# Designing a nanobody against MazF

The target was MazF (transcriptional modulator of MazE/toxin) from Cyanophyceae.

Target sequence: MQNYQPGSVILLKLPFSDAVTFKLRPVLLLLDTGDNDVIVARITSQITQTAFDVEIIEWQQAGLMRPSVVRLHKLNTVEKRLLERQLGTLQSNDWEKVRQHINQIWSSI

Starting nanobody, numbered sequentially: QLQLVESGGGLVQAGGSMRLSCAASRNVELPNAGWHRQAPGKQRELVAKIMVKITAYADSVKGRFTISRDNTKNTVYLQMNSLKVEDTAVYYCAALTGEDGQVYWGQGTQVTVSS

The two are predicted to dock like this:
Amino acid sequence: MQNYQPGSVILLKLPFSDAVTFKLRPVLLLLDTGDNDVIVARITSQITQTAFDVEIIEWQQAGLMRPSVVRLHKLNTVEKRLLERQLGTLQSNDWEKVRQHINQIWSSI
Amino acid sequence: QLQLVESGGGLVQAGGSMRLSCAASRNVELPNAGWHRQAPGKQRELVAKIMVKITAYADSVKGRFTISRDNTKNTVYLQMNSLKVEDTAVYYCAALTGEDGQVYWGQGTQVTVSS
């Protein structure tokens, strides 16, 4: 099984509502929890104005095809087997902003 | 305005158990939430917090208290076992919703542990 590192931009395999077909969506790997699961954040090109969206400045270098944000209020636990392949890795400045935002969320609660 | 409502507090004997609940006044998810407590004459302190499946606990409650979420009911729980007199406090729920980035606090529920 491929072990991805935190900061990796990865295609996640999501089933459609018919449970037969699936789609691939980019996610940011945040943490490997040490079991068969990982914690990921949703990546979307639908730019919304929330306090939890972190803009990816170097989206091309991260392997994305459009300007995108990381949505840190939409964190999910997913099985590692649903991670299809890596598109890239966040550049260091983008990754550090994500880490700082996560720490701010964690410290606020 | 979103409001958090705690319930489940009351009087309990030392060694007993109690479960606190925290629910939002609207149907919103509480993926990032925590329980704090304030005993008489002390500062409010973190008891437990949860973000997705990651949890953290104050040292004084580890192994005795468990925080959990039920997203289908938009409710956060604190299961308190092996209660001690020093656990006596007002317990407050705090949460971040995914929409506005603000921390919301409940009004608190009293927990009293008698010896």

Nothing was measured experimentally; all structures and binding effects were computed predictions.

## Step 1: K53→L, G98→F, V103→L

K53→L, G98→F and V103→L versus the starting design: far weaker predicted binding. Binder K53, in CDR2, had formed salt bridges with target D35 and D37, which leucine cannot do. In CDR3, G98 had grazed target F52 and H73, and V103 had rested against target S108. Losing the charge was a plausible cause, but the swaps came together and the variant could not be placed reliably. The starting design remained the parent.

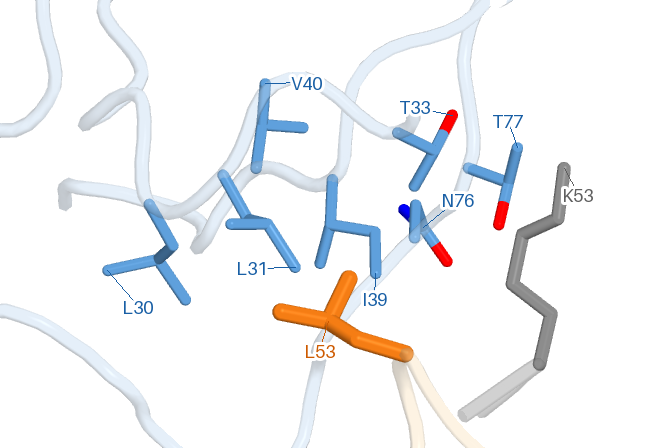
K53→L overlaid on the parent's pose, with the old side chain gray, the new one orange and target residues, including L31, T33, I39 and T77, blue. Here and below, any dashes link polar atoms that lie close in one sampled model; the text goes by what most predictions agree on, which may be fewer bonds.

## Step 2: I54→Y, G101→I

Judged against the parent, I54→Y with G101→I conferred greatly diminished predicted binding. Binder I54, in CDR2, had nestled against target L31 and I39, while CDR3's G101 had skimmed target A51 and F52. Either larger side chain might have crowded the interface, but no dependable pose emerged to show it. Both were dropped.

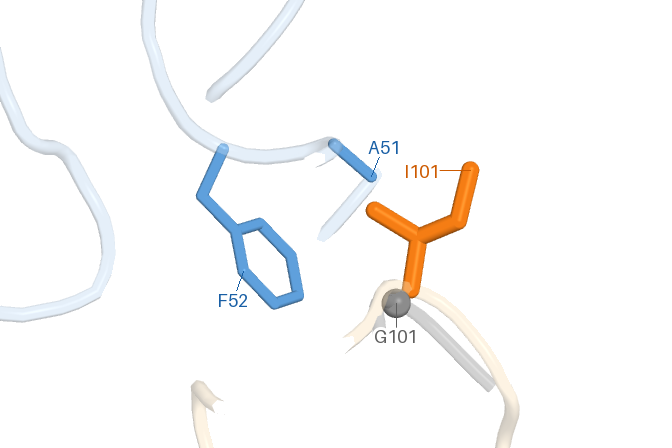
G101→I overlaid on the parent's pose beside target A51 and F52.

## Step 3: K49→D, I50→Y

For the K49→D, I50→Y variant, binding was expected to be far weaker than the parent's. In CDR2, K49 had hydrogen-bonded to the backbone of target W106 and lain against W106 and I109, which binder I50 only brushed. Aspartate lacks lysine's reach and hydrogen-bond donor, a possible explanation, although the tyrosine could also have contributed. The pose was uncertain, and the parent stayed.

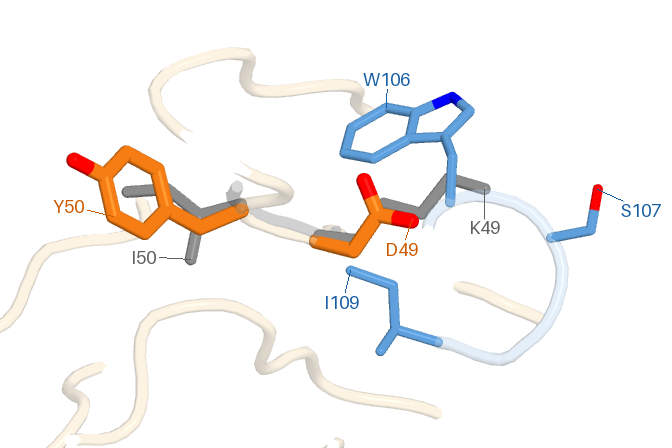
K49→D and I50→Y overlaid on the parent's pose near target W106, S107 and I109.

## Step 4: P31→L, T55→I

Next came P31→L and T55→I, and the predicted call was enhanced binding. CDR1's P31 had made no lasting contact, whereas leucine reached target F52, H73 and I105. Binder position 55 grazed target W106 before and after. Elsewhere, binder N32 gained hydrogen bonds to the target backbone at I105 and W106, binder I54 gained contact with W106, and binder H36 lost its bond to the backbone of target I109.

Covering a largely hydrophobic patch with leucine seemed the likelier source of the gain, though neither swap was tested alone. Both entered the new parent.

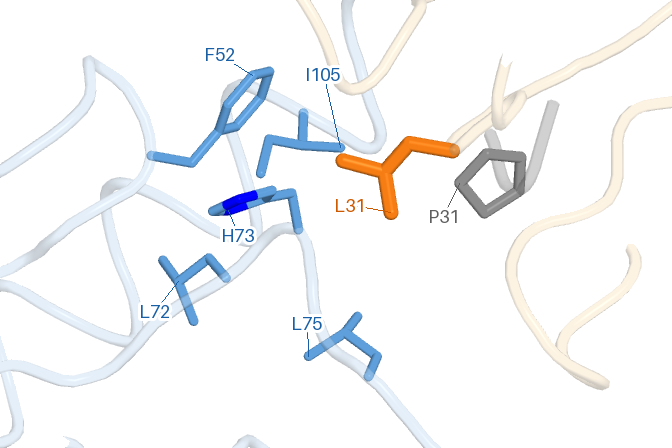
P31→L among target F52, L72, H73, L75 and I105.

## Step 5: I50→Y, I54→Y

Against the parent, I50→Y and I54→Y were predicted to leave the nanobody a much poorer binder. Binder I50 had lightly touched target W106, while I54 had fitted against target L31, I39 and W106. As in step 2, a variant carrying Y54 had no reliable pose, suggesting that this site could not accommodate a bulky ring. Neither swap was kept.

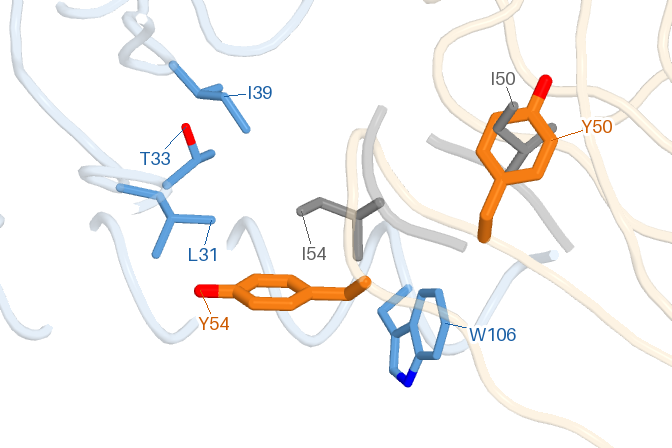
I54→Y and I50→Y with target L31, T33, I39 and W106.

## Step 6: T97→V

T97→V versus the parent: far weaker predicted binding. CDR3's T97 had only skimmed target F52, and valine made no steady contact. However, binder L31 lost target F52 and H73, and binder N32 lost its bond to the backbone of target I105. Valine replaces threonine's hydroxyl with a methyl, so that hydroxyl may have helped position the loops. Threonine stayed.

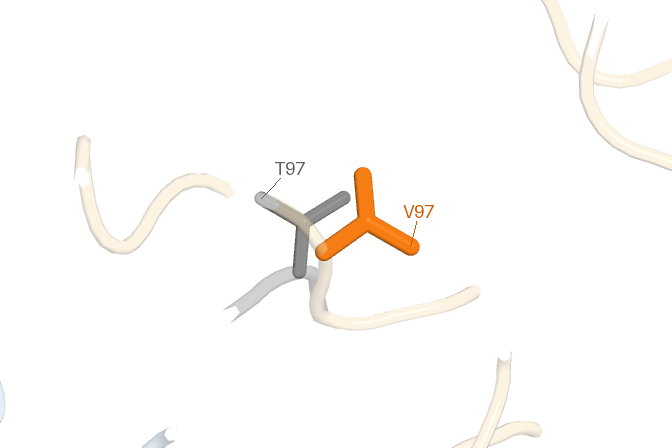
T97→V, with the parent overlaid on the new pose and no target residue close enough to draw.

## Step 7: E29→D, L31→A, I50→Y

Compared with the parent, E29→D, L31→A and I50→Y conferred diminished modelled binding. Binder position 29 lost its faint contact with target H73 and K74, and alanine fell short of target F52, H73 and I105. Binder Y50 merely brushed target W106 and I109. Binder N32 also lost its bonds to the target backbone, and binder A94 its contact with target I109. The result fitted a role for leucine at binder position 31 without isolating it. The parent stood.

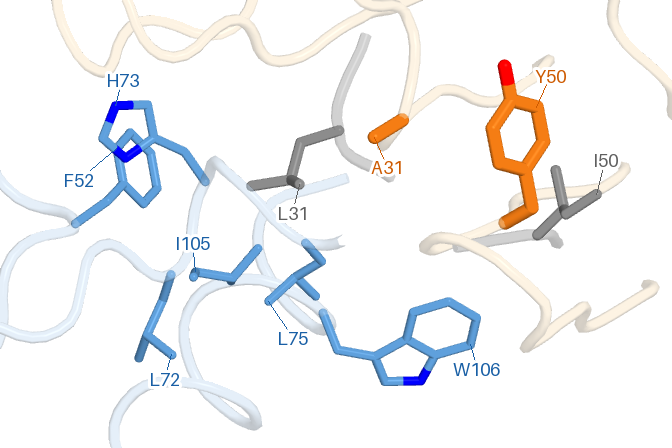
L31→A and I50→Y near target F52, H73, I105 and W106.

## Step 8: N32→L

For the N32→L variant, binding was expected to be stronger than the parent's. This CDR1 swap gave up hydrogen bonds to the backbone of target I105 and W106 while keeping contact with W106 and I109. Leucine probably suited those nonpolar side chains better: burying an amide strips away its water, a cost that hydrogen bonds do not always repay. The swap was carried forward.

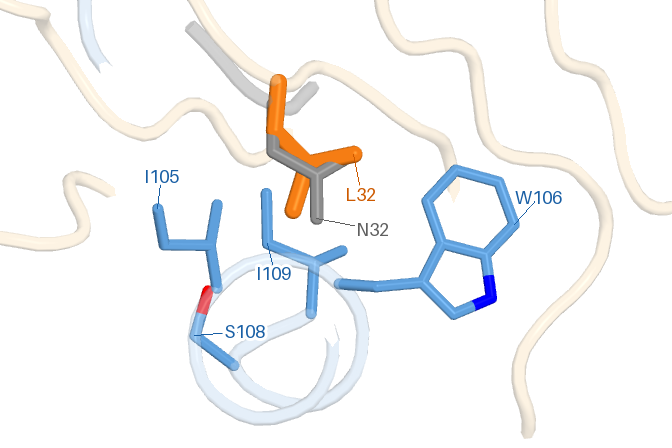
N32→L beside target I105, W106, S108 and I109.

## Step 9: L32→I, M51→L, G101→A

This step examined L32→I, M51→L and G101→A, and the prediction was enhanced binding. Binder I32 added target I105 to its contacts with W106 and I109. In CDR2, L51 kept target W106 and exchanged L75 for I105. Binder A101 only grazed target A51 and F52. A closer hydrophobic fit around the target helix bearing I105 and W106 may have helped, but no swap could be credited alone. All three joined the parent.

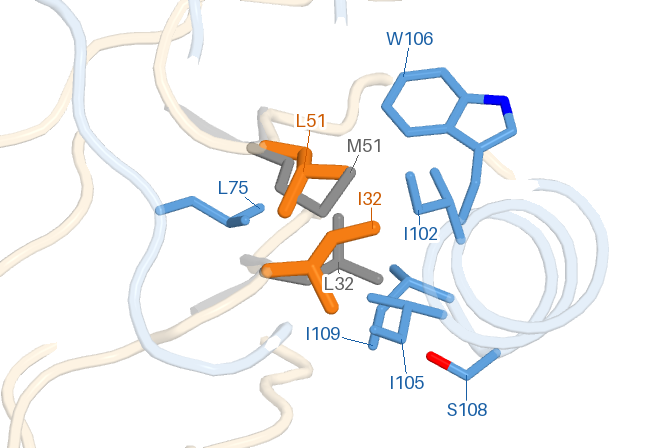
L32→I and M51→L near target L75, I105, W106 and I109.

## Step 10: E29→D

Against the parent, E29→D was predicted to leave binding about unchanged. Neither acid at this CDR1 position held a steady target contact, so shortening the side chain presumably mattered little. The parent kept E29.

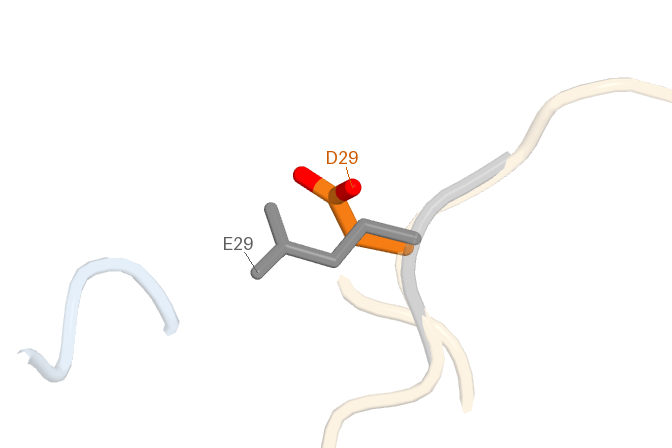
E29→D, with no target residue near enough to show.

## Step 11: L31→Y

Binder L31→Y versus the parent: weaker predicted binding. Tyrosine retained target F52, H73, L75 and I105, and added both packing and a backbone hydrogen bond at target L72. Its neighbors shifted, however: binder L51 traded target I105 for L75, binder L96 lost target F52, and binder H36 went from packing against target I109 to bonding with its backbone. The larger ring may have won local contacts at the expense of the overall fit. Leucine stayed.

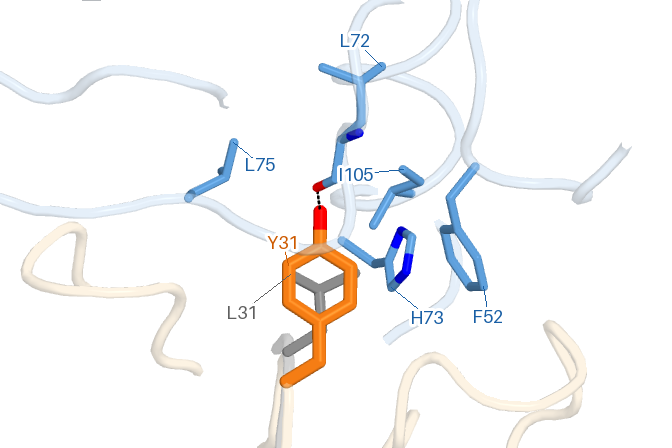
L31→Y among target F52, L72, H73, L75 and I105.

## Step 12: L30→M

Judged against the parent, binder L30→M conferred essentially no change in predicted binding. Neither side chain at this CDR1 position engaged the target consistently, which probably explained the tolerance. The swap was not adopted.

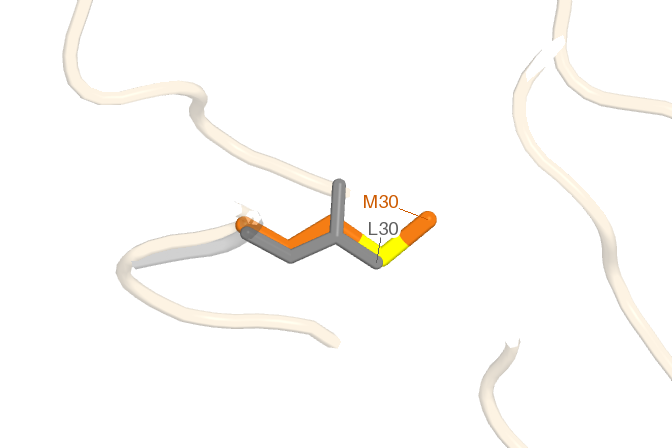
L30→M, with no target residue within drawing distance.

## Step 13: I32→L, L51→V

With I32→L and L51→V, binding was expected to be weaker than the parent's. Binder position 32 still met target I105, W106 and I109, but the shorter V51 lost I105 and held only W106. Reduced reach was a plausible cause, though the altered branching at position 32 could also have mattered. Both swaps were discarded.

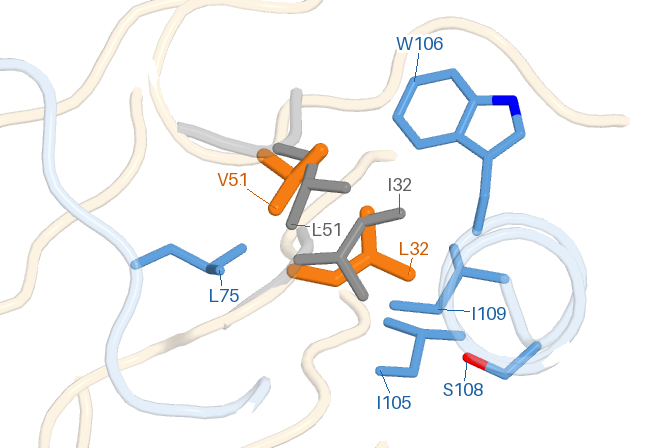
I32→L and L51→V near target L75, I105, W106 and I109.

## Step 14: G34→L, L96→I, A101→L

Next were G34→L, L96→I and A101→L, and the predicted call was sharply reduced binding. CDR1's G34 had skimmed target I109. In CDR3, L96 had leaned on target F52, and A101 had brushed target A51 and F52. Leucine may have been too large for either small residue's place, but without a trustworthy pose the cause remained open. The parent was retained.

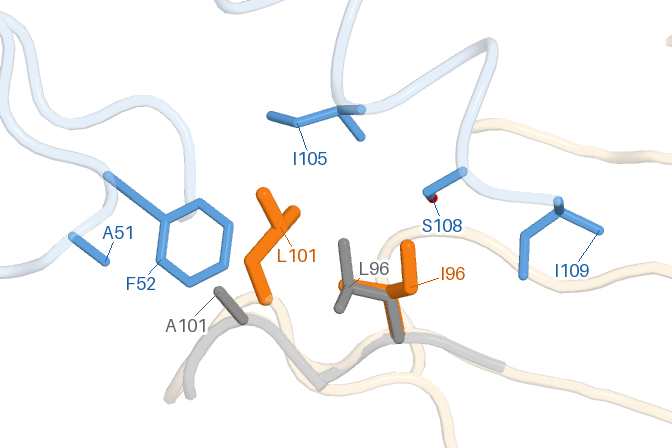
A101→L and L96→I overlaid on the parent's pose near target A51, F52, I105 and I109.

## Step 15: A56→G, L96→R, G98→T

Against the parent, A56→G, L96→R and G98→T were predicted to make a poorer binder. Removing the methyl of CDR2's A56 left only a glancing contact with target W106. Binder R96 gave up target F52 for a hydrogen bond to S108, and binder T98 settled against target H73. The new contacts apparently did not repay the lost packing against aromatic rings. None of the swaps was kept.

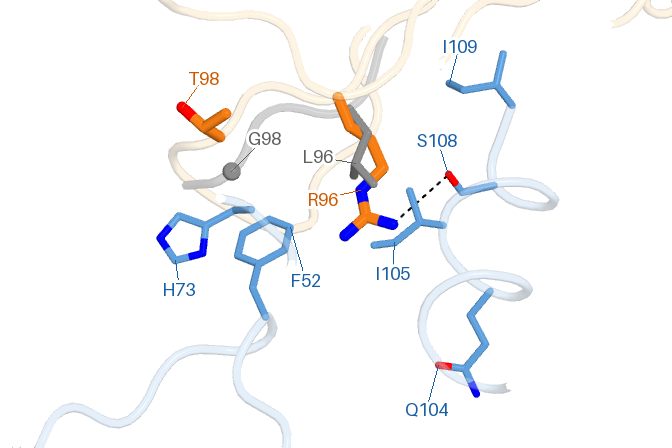
L96→R and G98→T near target F52, H73, I105 and S108.

## Step 16: L31→A, G34→L

Binder L31→A and G34→L versus the parent: far weaker predicted binding. The variant had no reliable pose. It lacked the leucine that had covered target F52, H73, L75 and I105, and added bulk where glycine had grazed target I109. Each swap had appeared in an earlier losing combination, so either could have contributed. The parent stayed.

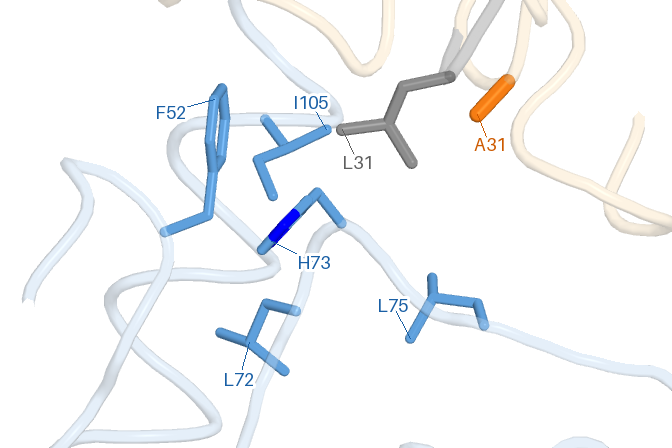
L31→A overlaid on the parent's pose among target F52, L72, H73, L75 and I105.

## The final design and what the target favored

The best design came from step 9, with predicted binding far stronger than the start's and a confidently modelled interface. Its net swaps were P31→L, N32→I, M51→L, T55→I and G101→A.

Final sequence: QLQLVESGGGLVQAGGSMRLSCAASRNVELLIAGWHRQAPGKQRELVAKILVKIIAYADSVKGRFTISRDNTKNTVYLQMNSLKVEDTAVYYCAALTGEDAQVYWGQGTQVTVSS

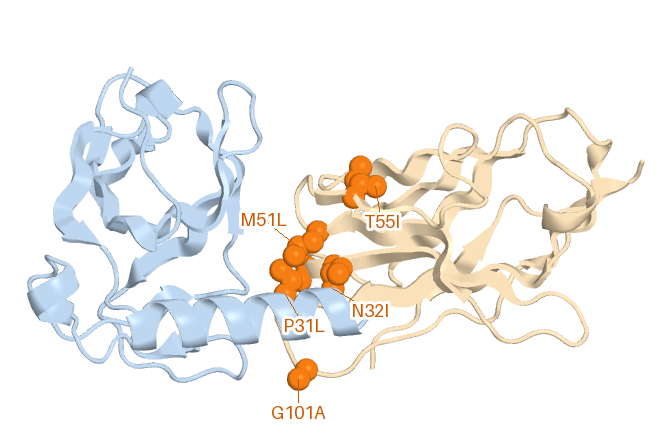
The final complex, with the target pale blue, the binder pale orange and side chains that differ from the start as orange spheres.

The predictions favored medium-sized aliphatic side chains in CDR1 and CDR2. Binder L31 covered target F52, H73, L75 and I105. Isoleucine or leucine at binder position 32, together with L51, fitted the target surface around I105, W106 and I109, while binder I54 met target L31, I39 and W106.

The favored design also kept two lysines: K49 for the backbone of target W106, and K53 for target D35 and D37. Binder A56 and L96 supplied nonpolar contacts with target W106 and F52, respectively. Support for these four residues came only from combined swaps, whereas a single swap supported keeping binder T97 despite its scant contact.

The predictions disfavored tyrosine at binder position 31 and valine at 97. Within combinations, they also disfavored shrinking 31 or 51, tyrosine at 50 or 54, and bulky residues at 34 or 101. Conservative swaps at 29 and 30 made little difference. Overall, they favored a well-fitted hydrophobic surface over additional hydrogen bonds.